The starting design is a nanobody (VHH) modelled against a bacterial CdiA-CT RNAse A domain-containing protein from Alphaproteobacteria. All structures and outcomes here are computed, with no laboratory measurement behind them.

Target: MMERVRKSQWGNLLAHGGLQRDVSFDSRESANDLVNRTLEINAQRVDEVAPGEKDRAYFTTRFGYRTGREAYITKDGVMYMRNTYGVAIYIVRDRRSSRGYHVQSAFPYNEGD

Starting design: QVQLVESGGGLVQPGGSLRLSCAASGFTEPIDAMGWYRQAPGKQRELVARFVDESDTDYADSVKGRFTISGDNAKNTVYLQMNSLKPEDTAVYYCNAMQIRRGERIIPYLYWGQGTQVTVSS

Predicted complex (target, then binder):
């Protein structure tokens, strides 16, 4: 969650209310645990990719506890920090993997904001 | 300049149909997902349908079987066909686009349209 990424991001703020989210899990251990739990909760979507026939899937899950943090920028350009309570995962079919897929992207996330 | 342009909202009787369109322009990198969210007065914005590609779509339980999301990734456009509309579908419908940058860090970018009103009443 580096400052240099934020510099490149904030220029996208204003066209139609587009927002750039700078998100982070608390630690690698927390991230691994939350990703595994999210995959388990969404097993049907995962199975559709492997052993199923879909090339990819994107899904989110809301937890009853904090999953991480985000830097949230309002339409007026005000930045503030918020807790996140969800996780988003993007998986891709991967026949080289023993599971048949890999996690391309995973991040803490507040769906709908 | 990034833009999401929504169209297709309006007033319709219960049981009617509407088709929403959302065209994205100004993106210099691929869009990873597009979708529709809706917000009724006094309620939180909720996912209605998400489109990643023709084989990866997702729907809210309340709209399954009635709404169909489709897209044309070459045109960065998604459509929401809404059939069998009910008064509880009344809301402002927002187009959303998500772009995930995958460099040294994974960074989601979210873009929202201005919304289009859908009103279902007799």
């Amino acid at each position: 969650m580096m400052e240099r990424v934020r510099k490149s991001q904030w220029g996208n703020l204003l066209a139609h209310g587009g927002l750039q989210r700078d998100v982070s899990f608390d630690s690698r251990e927390s991230a691994n645990d939350l990703v595994n739990r999210t995959l388990e909760i969404n097993a049907q979507r995962v199975d559709e990719v492997a052993p199923g026939e879909k090339d990819r899937a994107y899904f989110t899950t809301r937890f009853g506890y904090r999953t991480g943090r985000e830097a949230y920028i309002t339409k007026d350009g005000v930045m503030y920090m918020r807790n996140t309570y969800g996780v988003a995962i993007y998986i891709v079919r991967d026949r080289r993997s023993s599971r048949g897929y890999h996690v391309q992207s995973a991040f803490p996330y507040n769906e709908g904001d | 300049q990034v833009q999401l342009v929504e169209s297709g909202g309006g007033l319709v009787q219960p049981g009617g149909s509407l088709r929403l369109s959302c065209a994205a322009s100004g993106f210099t990198e691929p869009i990873d997902a597009m979708g529709w969210y809706r917000q009724a007065p006094g309620k939180q914005r909720e996912l209605v349908a998400r489109f990643v590609d023709e084989s990866d779509t997702d729907y809210a339980d309340s709209v399954k079987g009635r709404f169909t999301i489709s897209g044309d990734n070459a045109k960065n456009t998604v459509y929401l066909q809404m059939n069998s509309l009910k008064p509880e579908d009344t809301a402002v419908y927002y187009c959303n686009a998500m772009q995930i940058r995958r460099g040294e860090r994974i960074i989601p970018y979210l873009y929202w349209g201005q919304g289009t009103q859908v009103t279902v009443s007799s």

Residues are numbered sequentially along each chain, not by an antibody scheme. The binder's CDR3 pairs backbone to backbone with target Leu19 and Arg21 and lies against target Val23 and Phe107. In CDR2, aspartates form salt bridges with target Arg45 and Arg56, while Arg50 pairs with target Glu111. Each step alters the reference, the best design up to that point.

## Step 1: position 108

Changing proline 108 to isoleucine in CDR3 gives a better predicted binder, which becomes the reference. Both residues hydrogen-bond through the backbone to target Arg21 and pack against target Val23 and Phe107. Nearby, binder Ile106 gains a backbone hydrogen bond with target Val23, so removing proline's rigid ring may let the loop pair further along the strand.

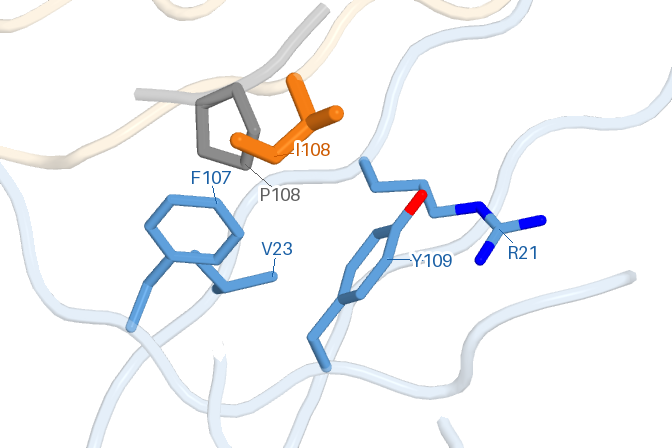
Proline 108 (old side chain, gray) to isoleucine (new, orange), with target Arg21, Val23, Phe107 and Tyr109 in blue. Only one of the repeated predictions is pictured each time, with dashes for its possible hydrogen bonds; the description keeps to bonds found in a majority of the models.

## Step 2: positions 33 and 111

With alanine 33 to isoleucine in CDR1 and tyrosine 111 to phenylalanine in CDR3, the design is a better predicted binder, and both changes are kept. Ile33 reaches target Tyr58, where alanine made no steady contact. Phe111 retains the tyrosine's packing against target Gly17 and Gly18 and adds His16. Either gain in packing could account for the result.

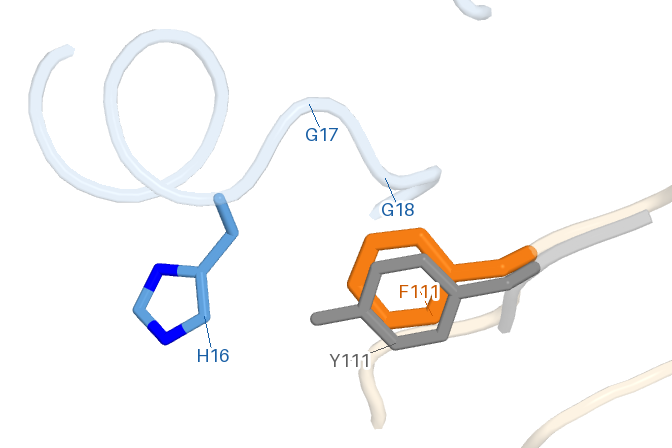
Tyrosine 111 to phenylalanine, with target His16, Gly17 and Gly18.

## Step 3: position 110

Leucine 110 to phenylalanine in CDR3 yields a poorer predicted binder and is dropped. The ring preserves leucine's backbone bond to target Leu19 and its contact with Arg21, and adds packing against target Leu19 and Tyr72. These contacts do not explain the decline, though a rigid aromatic group may fit awkwardly here.

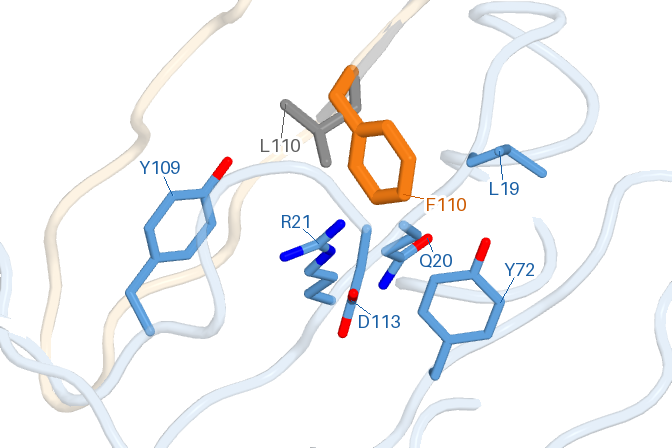
Leucine 110 to phenylalanine, with target Leu19, Arg21 and Tyr72.

## Step 4: position 55

After serine 55 to aspartate in CDR2, the design is a comparable predicted binder, so the reference stands. Both side chains only graze target Lys54, and the added negative charge finds no salt bridge.

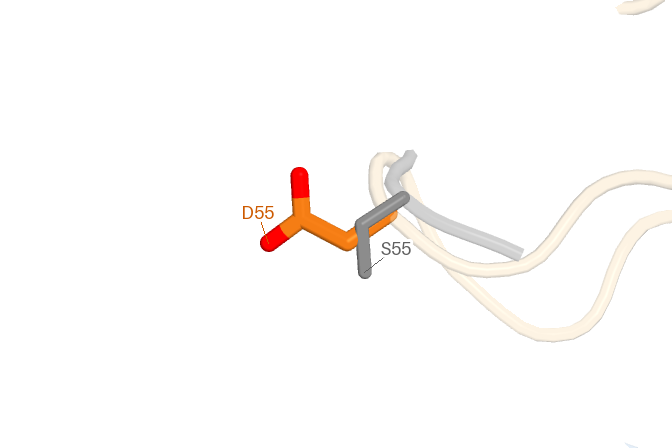
Serine 55 to aspartate, with no target residue near enough to draw.

## Step 5: position 56

A poorer predicted binder results from aspartate 56 to lysine in CDR2, and the aspartate stays. It forms a salt bridge with target Arg45 and a hydrogen bond to the backbone of target Tyr58. Lysine loses both and places its positive charge near target Arg45 and Lys54. A new salt bridge with target Glu48 apparently cannot compensate.

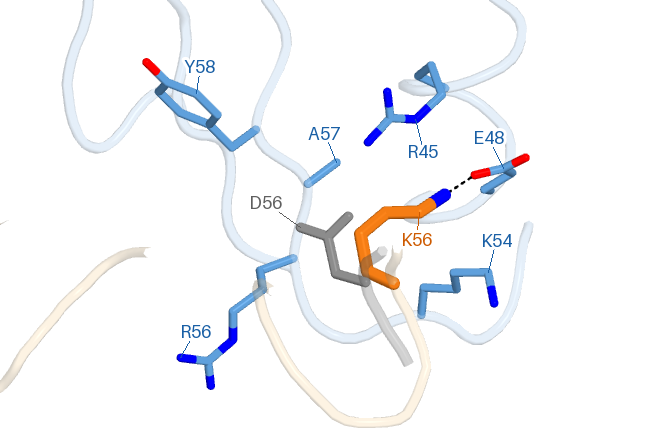
Aspartate 56 to lysine, with target Arg45, Glu48, Lys54 and Tyr58.

## Step 6: position 33

Isoleucine 33 to arginine makes a poorer predicted binder and is not retained. Arginine still packs against target Tyr58 and adds a salt bridge with target Glu111, but binder Arg102 loses its hydrogen bond to the backbone of target Gln104. Since binder Arg50 already pairs with Glu111, another positive charge here may cost more than it returns.

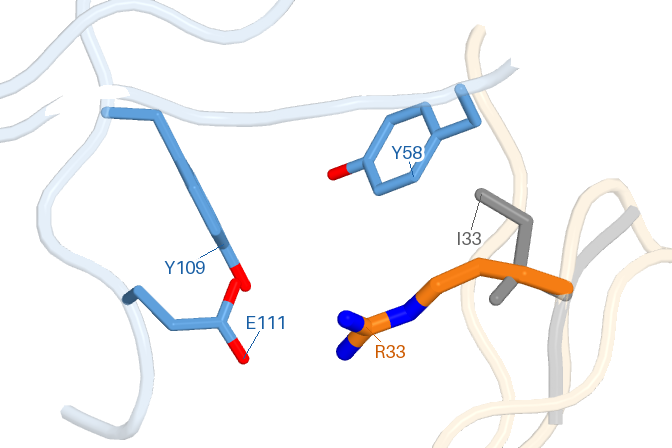
Isoleucine 33 to arginine, with target Tyr58, Tyr109 and Glu111.

## Step 7: position 110

Changing leucine 110 to glutamine produces a better predicted binder, the new reference. The backbone bond to target Leu19 persists. Where leucine simply rested against target Arg21, glutamine hydrogen-bonds to target Arg21 and Tyr109 and packs against Leu19 and Tyr109. Its amide probably satisfies polar partners that neither leucine nor phenylalanine can.

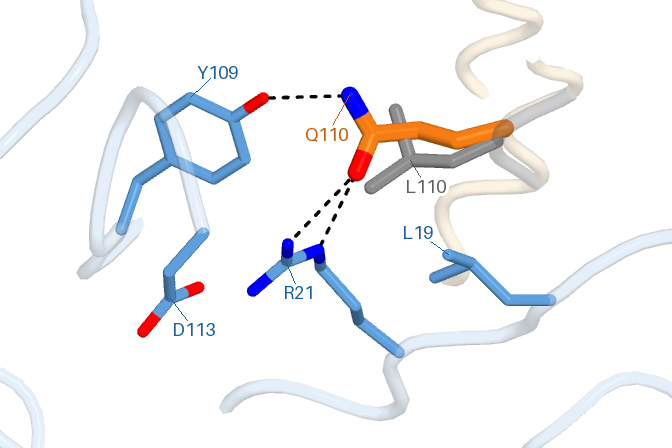
Leucine 110 to glutamine, with target Leu19, Arg21 and Tyr109.

## Step 8: positions 30 and 101

Proline 30 to arginine in CDR1, together with arginine 101 to leucine in CDR3, leaves a comparable predicted binder, and neither is adopted. Neither position holds a steady target contact before or after, which probably explains the tolerance, although binder Ile108 and Tyr109 lose some packing.

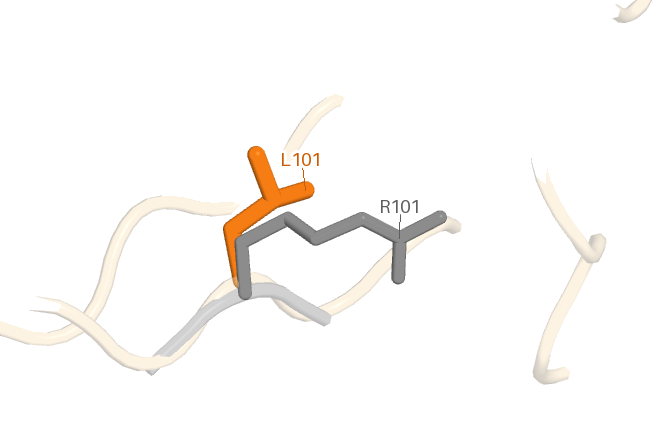
Arginine 101 to leucine, with no target residue within drawing range.

## Step 9: positions 50 and 100

The design with arginine 50 to lysine in CDR2 and isoleucine 100 to leucine in CDR3 is a poorer predicted binder and is set aside. Lys50, like arginine, contacts target Tyr58 and forms the salt bridge with Glu111. Leu100, like isoleucine, packs against target Phe107. The unchanged contacts leave the decline unexplained, although side-chain shape may matter at either site.

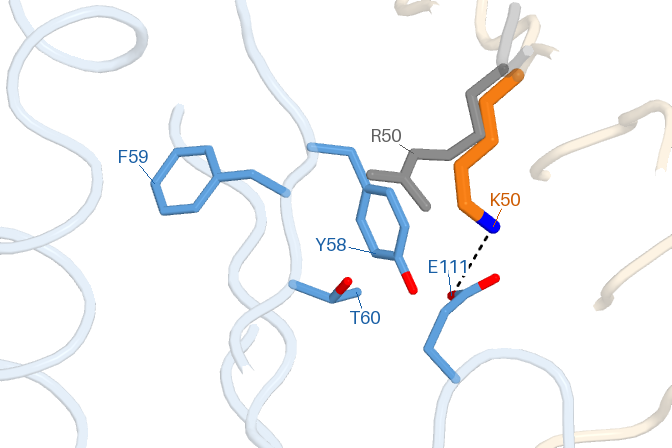
Arginine 50 to lysine, with target Tyr58 and Glu111.

## Step 10: positions 106 and 110

Combining isoleucine 106 to histidine with glutamine 110 to valine, both in CDR3, gives a poorer predicted binder, and the reference is unchanged. Both backbone pairings survive. However, His106 trades packing against target Val23 for Ser105, and Val110 cannot make glutamine's hydrogen bonds to target Arg21 and Tyr109. Either loss could be responsible.

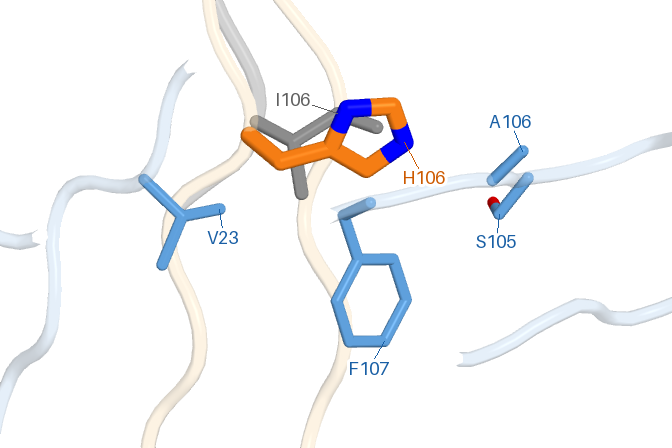
Isoleucine 106 to histidine, with target Val23, Ser105 and Phe107.

## Step 11: positions 52 and 110

Valine 52 to alanine in CDR2 plus glutamine 110 to alanine yields a far poorer predicted binder, so both are discarded. Ala52 no longer reaches target Arg56. Ala110 keeps only the backbone bond to target Leu19, losing glutamine's packing and side-chain hydrogen bonds. Stripping contacts from two separate patches probably explains the large drop, but their shares cannot be separated.

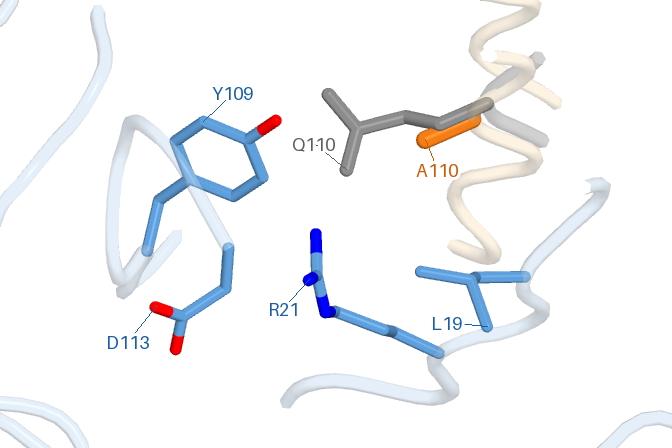
Glutamine 110 to alanine, with target Leu19, Arg21 and Tyr109.

## Step 12: position 57

With threonine 57 to leucine in CDR2, the design is neither a better nor a poorer predicted binder to any clear degree, and threonine stays. Each residue makes only glancing contact with target Arg45, so the larger nonpolar group seems to have little to pack against.

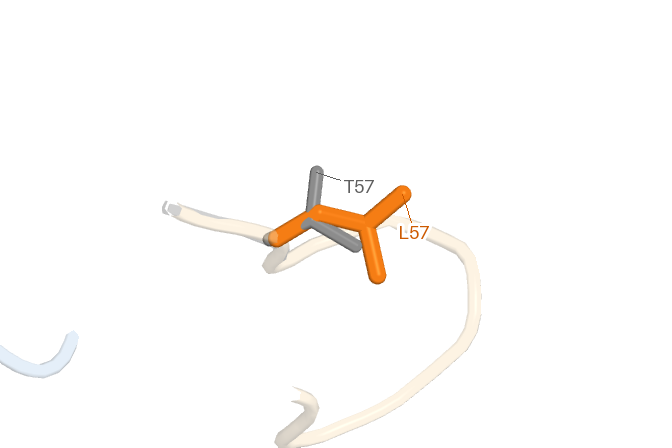
Threonine 57 to leucine, with no target residue close enough to show.

## Step 13: positions 33 and 98

A far poorer predicted binder follows from isoleucine 33 to lysine and methionine 98 to tryptophan, the latter in CDR3, and the pair is rejected. Lys33 keeps the packing against target Tyr58 and adds a hydrogen bond, while Trp98 touches target Phe107 and Tyr109 as methionine did. Elsewhere, binder Asp56 and Arg102 lose hydrogen bonds to the target backbone, and binder Tyr37 loses packing against target Glu111. The added bulk, the added charge or both may displace the binder.

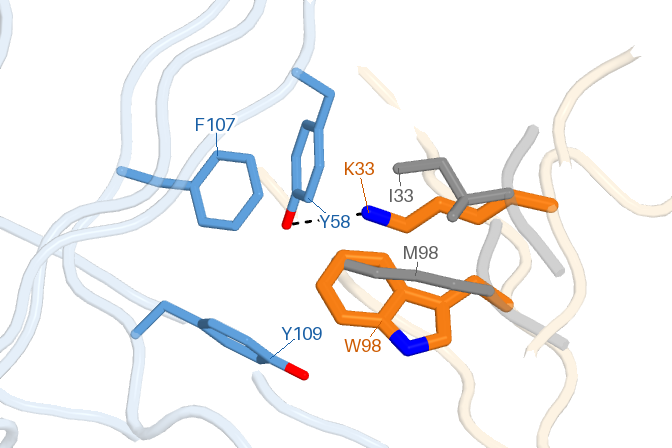
Methionine 98 to tryptophan and isoleucine 33 to lysine, with target Tyr58, Phe107 and Tyr109.

## Step 14: position 55

Serine 55 to threonine gives a comparable predicted binder and is not carried forward. Both residues make a backbone hydrogen bond with target Lys54. Together with the aspartate result, this suggests that the side chain matters little here.

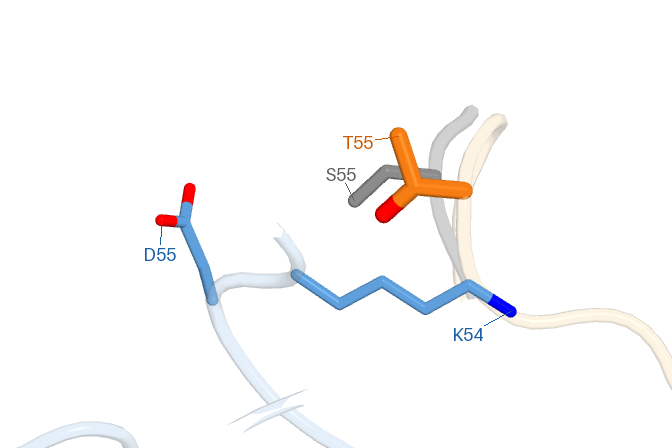
Serine 55 to threonine, with target Lys54 and Asp55.

## Step 15: positions 100 and 108

Changing isoleucine 100 to valine and isoleucine 108 to phenylalanine makes a poorer predicted binder, so both isoleucines remain. The shorter Val100 nearly loses contact with target Phe107. Phe108 keeps the earlier contacts and adds packing against target Arg21, but binder Gln110 loses its hydrogen bond to that arginine. Thinner packing at one site or crowding at the other may be the cause.

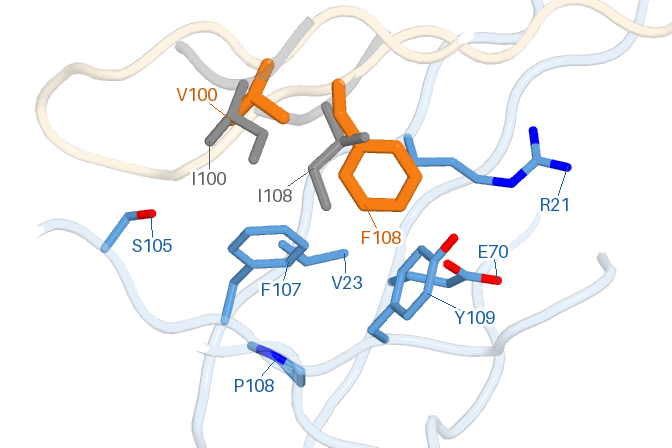
Isoleucine 108 to phenylalanine and isoleucine 100 to valine, with target Arg21, Val23, Phe107 and Tyr109.

## Step 16: positions 50 and 58

With arginine 50 to alanine and aspartate 58 to glutamine in CDR2, the design is a far poorer predicted binder, and the reference holds. Ala50 loses both the salt bridge with target Glu111 and the packing against target Tyr58. Gln58 touches that tyrosine but gives up the salt bridge with target Arg45. The combined loss of charge pairing is the likely cause.

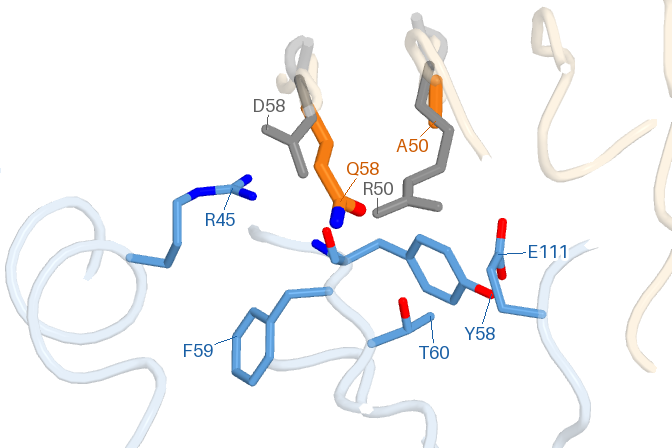
Aspartate 58 to glutamine and arginine 50 to alanine, with target Arg45, Tyr58 and Glu111.

## The resulting design and what the target favors

The best design is the reference from step 7, carrying Ile33, Ile108, Gln110 and Phe111. It is a far better predicted binder than the start, and its interface is modelled with confidence.

Final design: QVQLVESGGGLVQPGGSLRLSCAASGFTEPIDIMGWYRQAPGKQRELVARFVDESDTDYADSVKGRFTISGDNAKNTVYLQMNSLKPEDTAVYYCNAMQIRRGERIIIYQFWGQGTQVTVSS

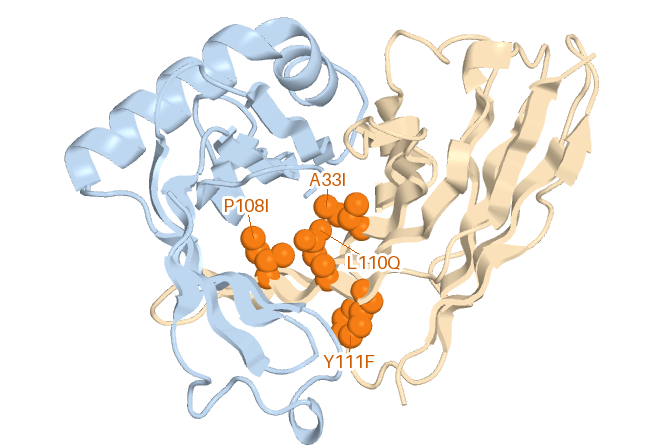
The whole final complex, with the target in pale blue, the binder in pale orange and side chains that differ from the start as orange spheres.

The predictions favor a CDR3 whose positions 106, 108 and 110 pair through the backbone with target Val23, Arg21 and Leu19. Isoleucine is preferred to proline at 108, and glutamine at 110 supplies hydrogen bonds to target Arg21 and Tyr109. Medium-sized nonpolar side chains at binder positions 98, 100 and 106 cover target Phe107, while Ile33 meets target Tyr58, Val52 meets target Arg56 and Phe111 lies over the target's glycines. The evidence for these last six comes largely from paired changes.

In CDR2, the predictions favor complementary charges: Asp56 and Asp58 facing target Arg45, and Arg50 facing target Glu111. Binder positions 30, 55, 57 and 101 tolerate the substitutions tried. They disfavor a positive charge at 33 or 56, phenylalanine at 110, and combinations that strip side-chain contacts. Larger rings at 98 and 108 also appear only in poorer predicted binders, though neither is tested alone.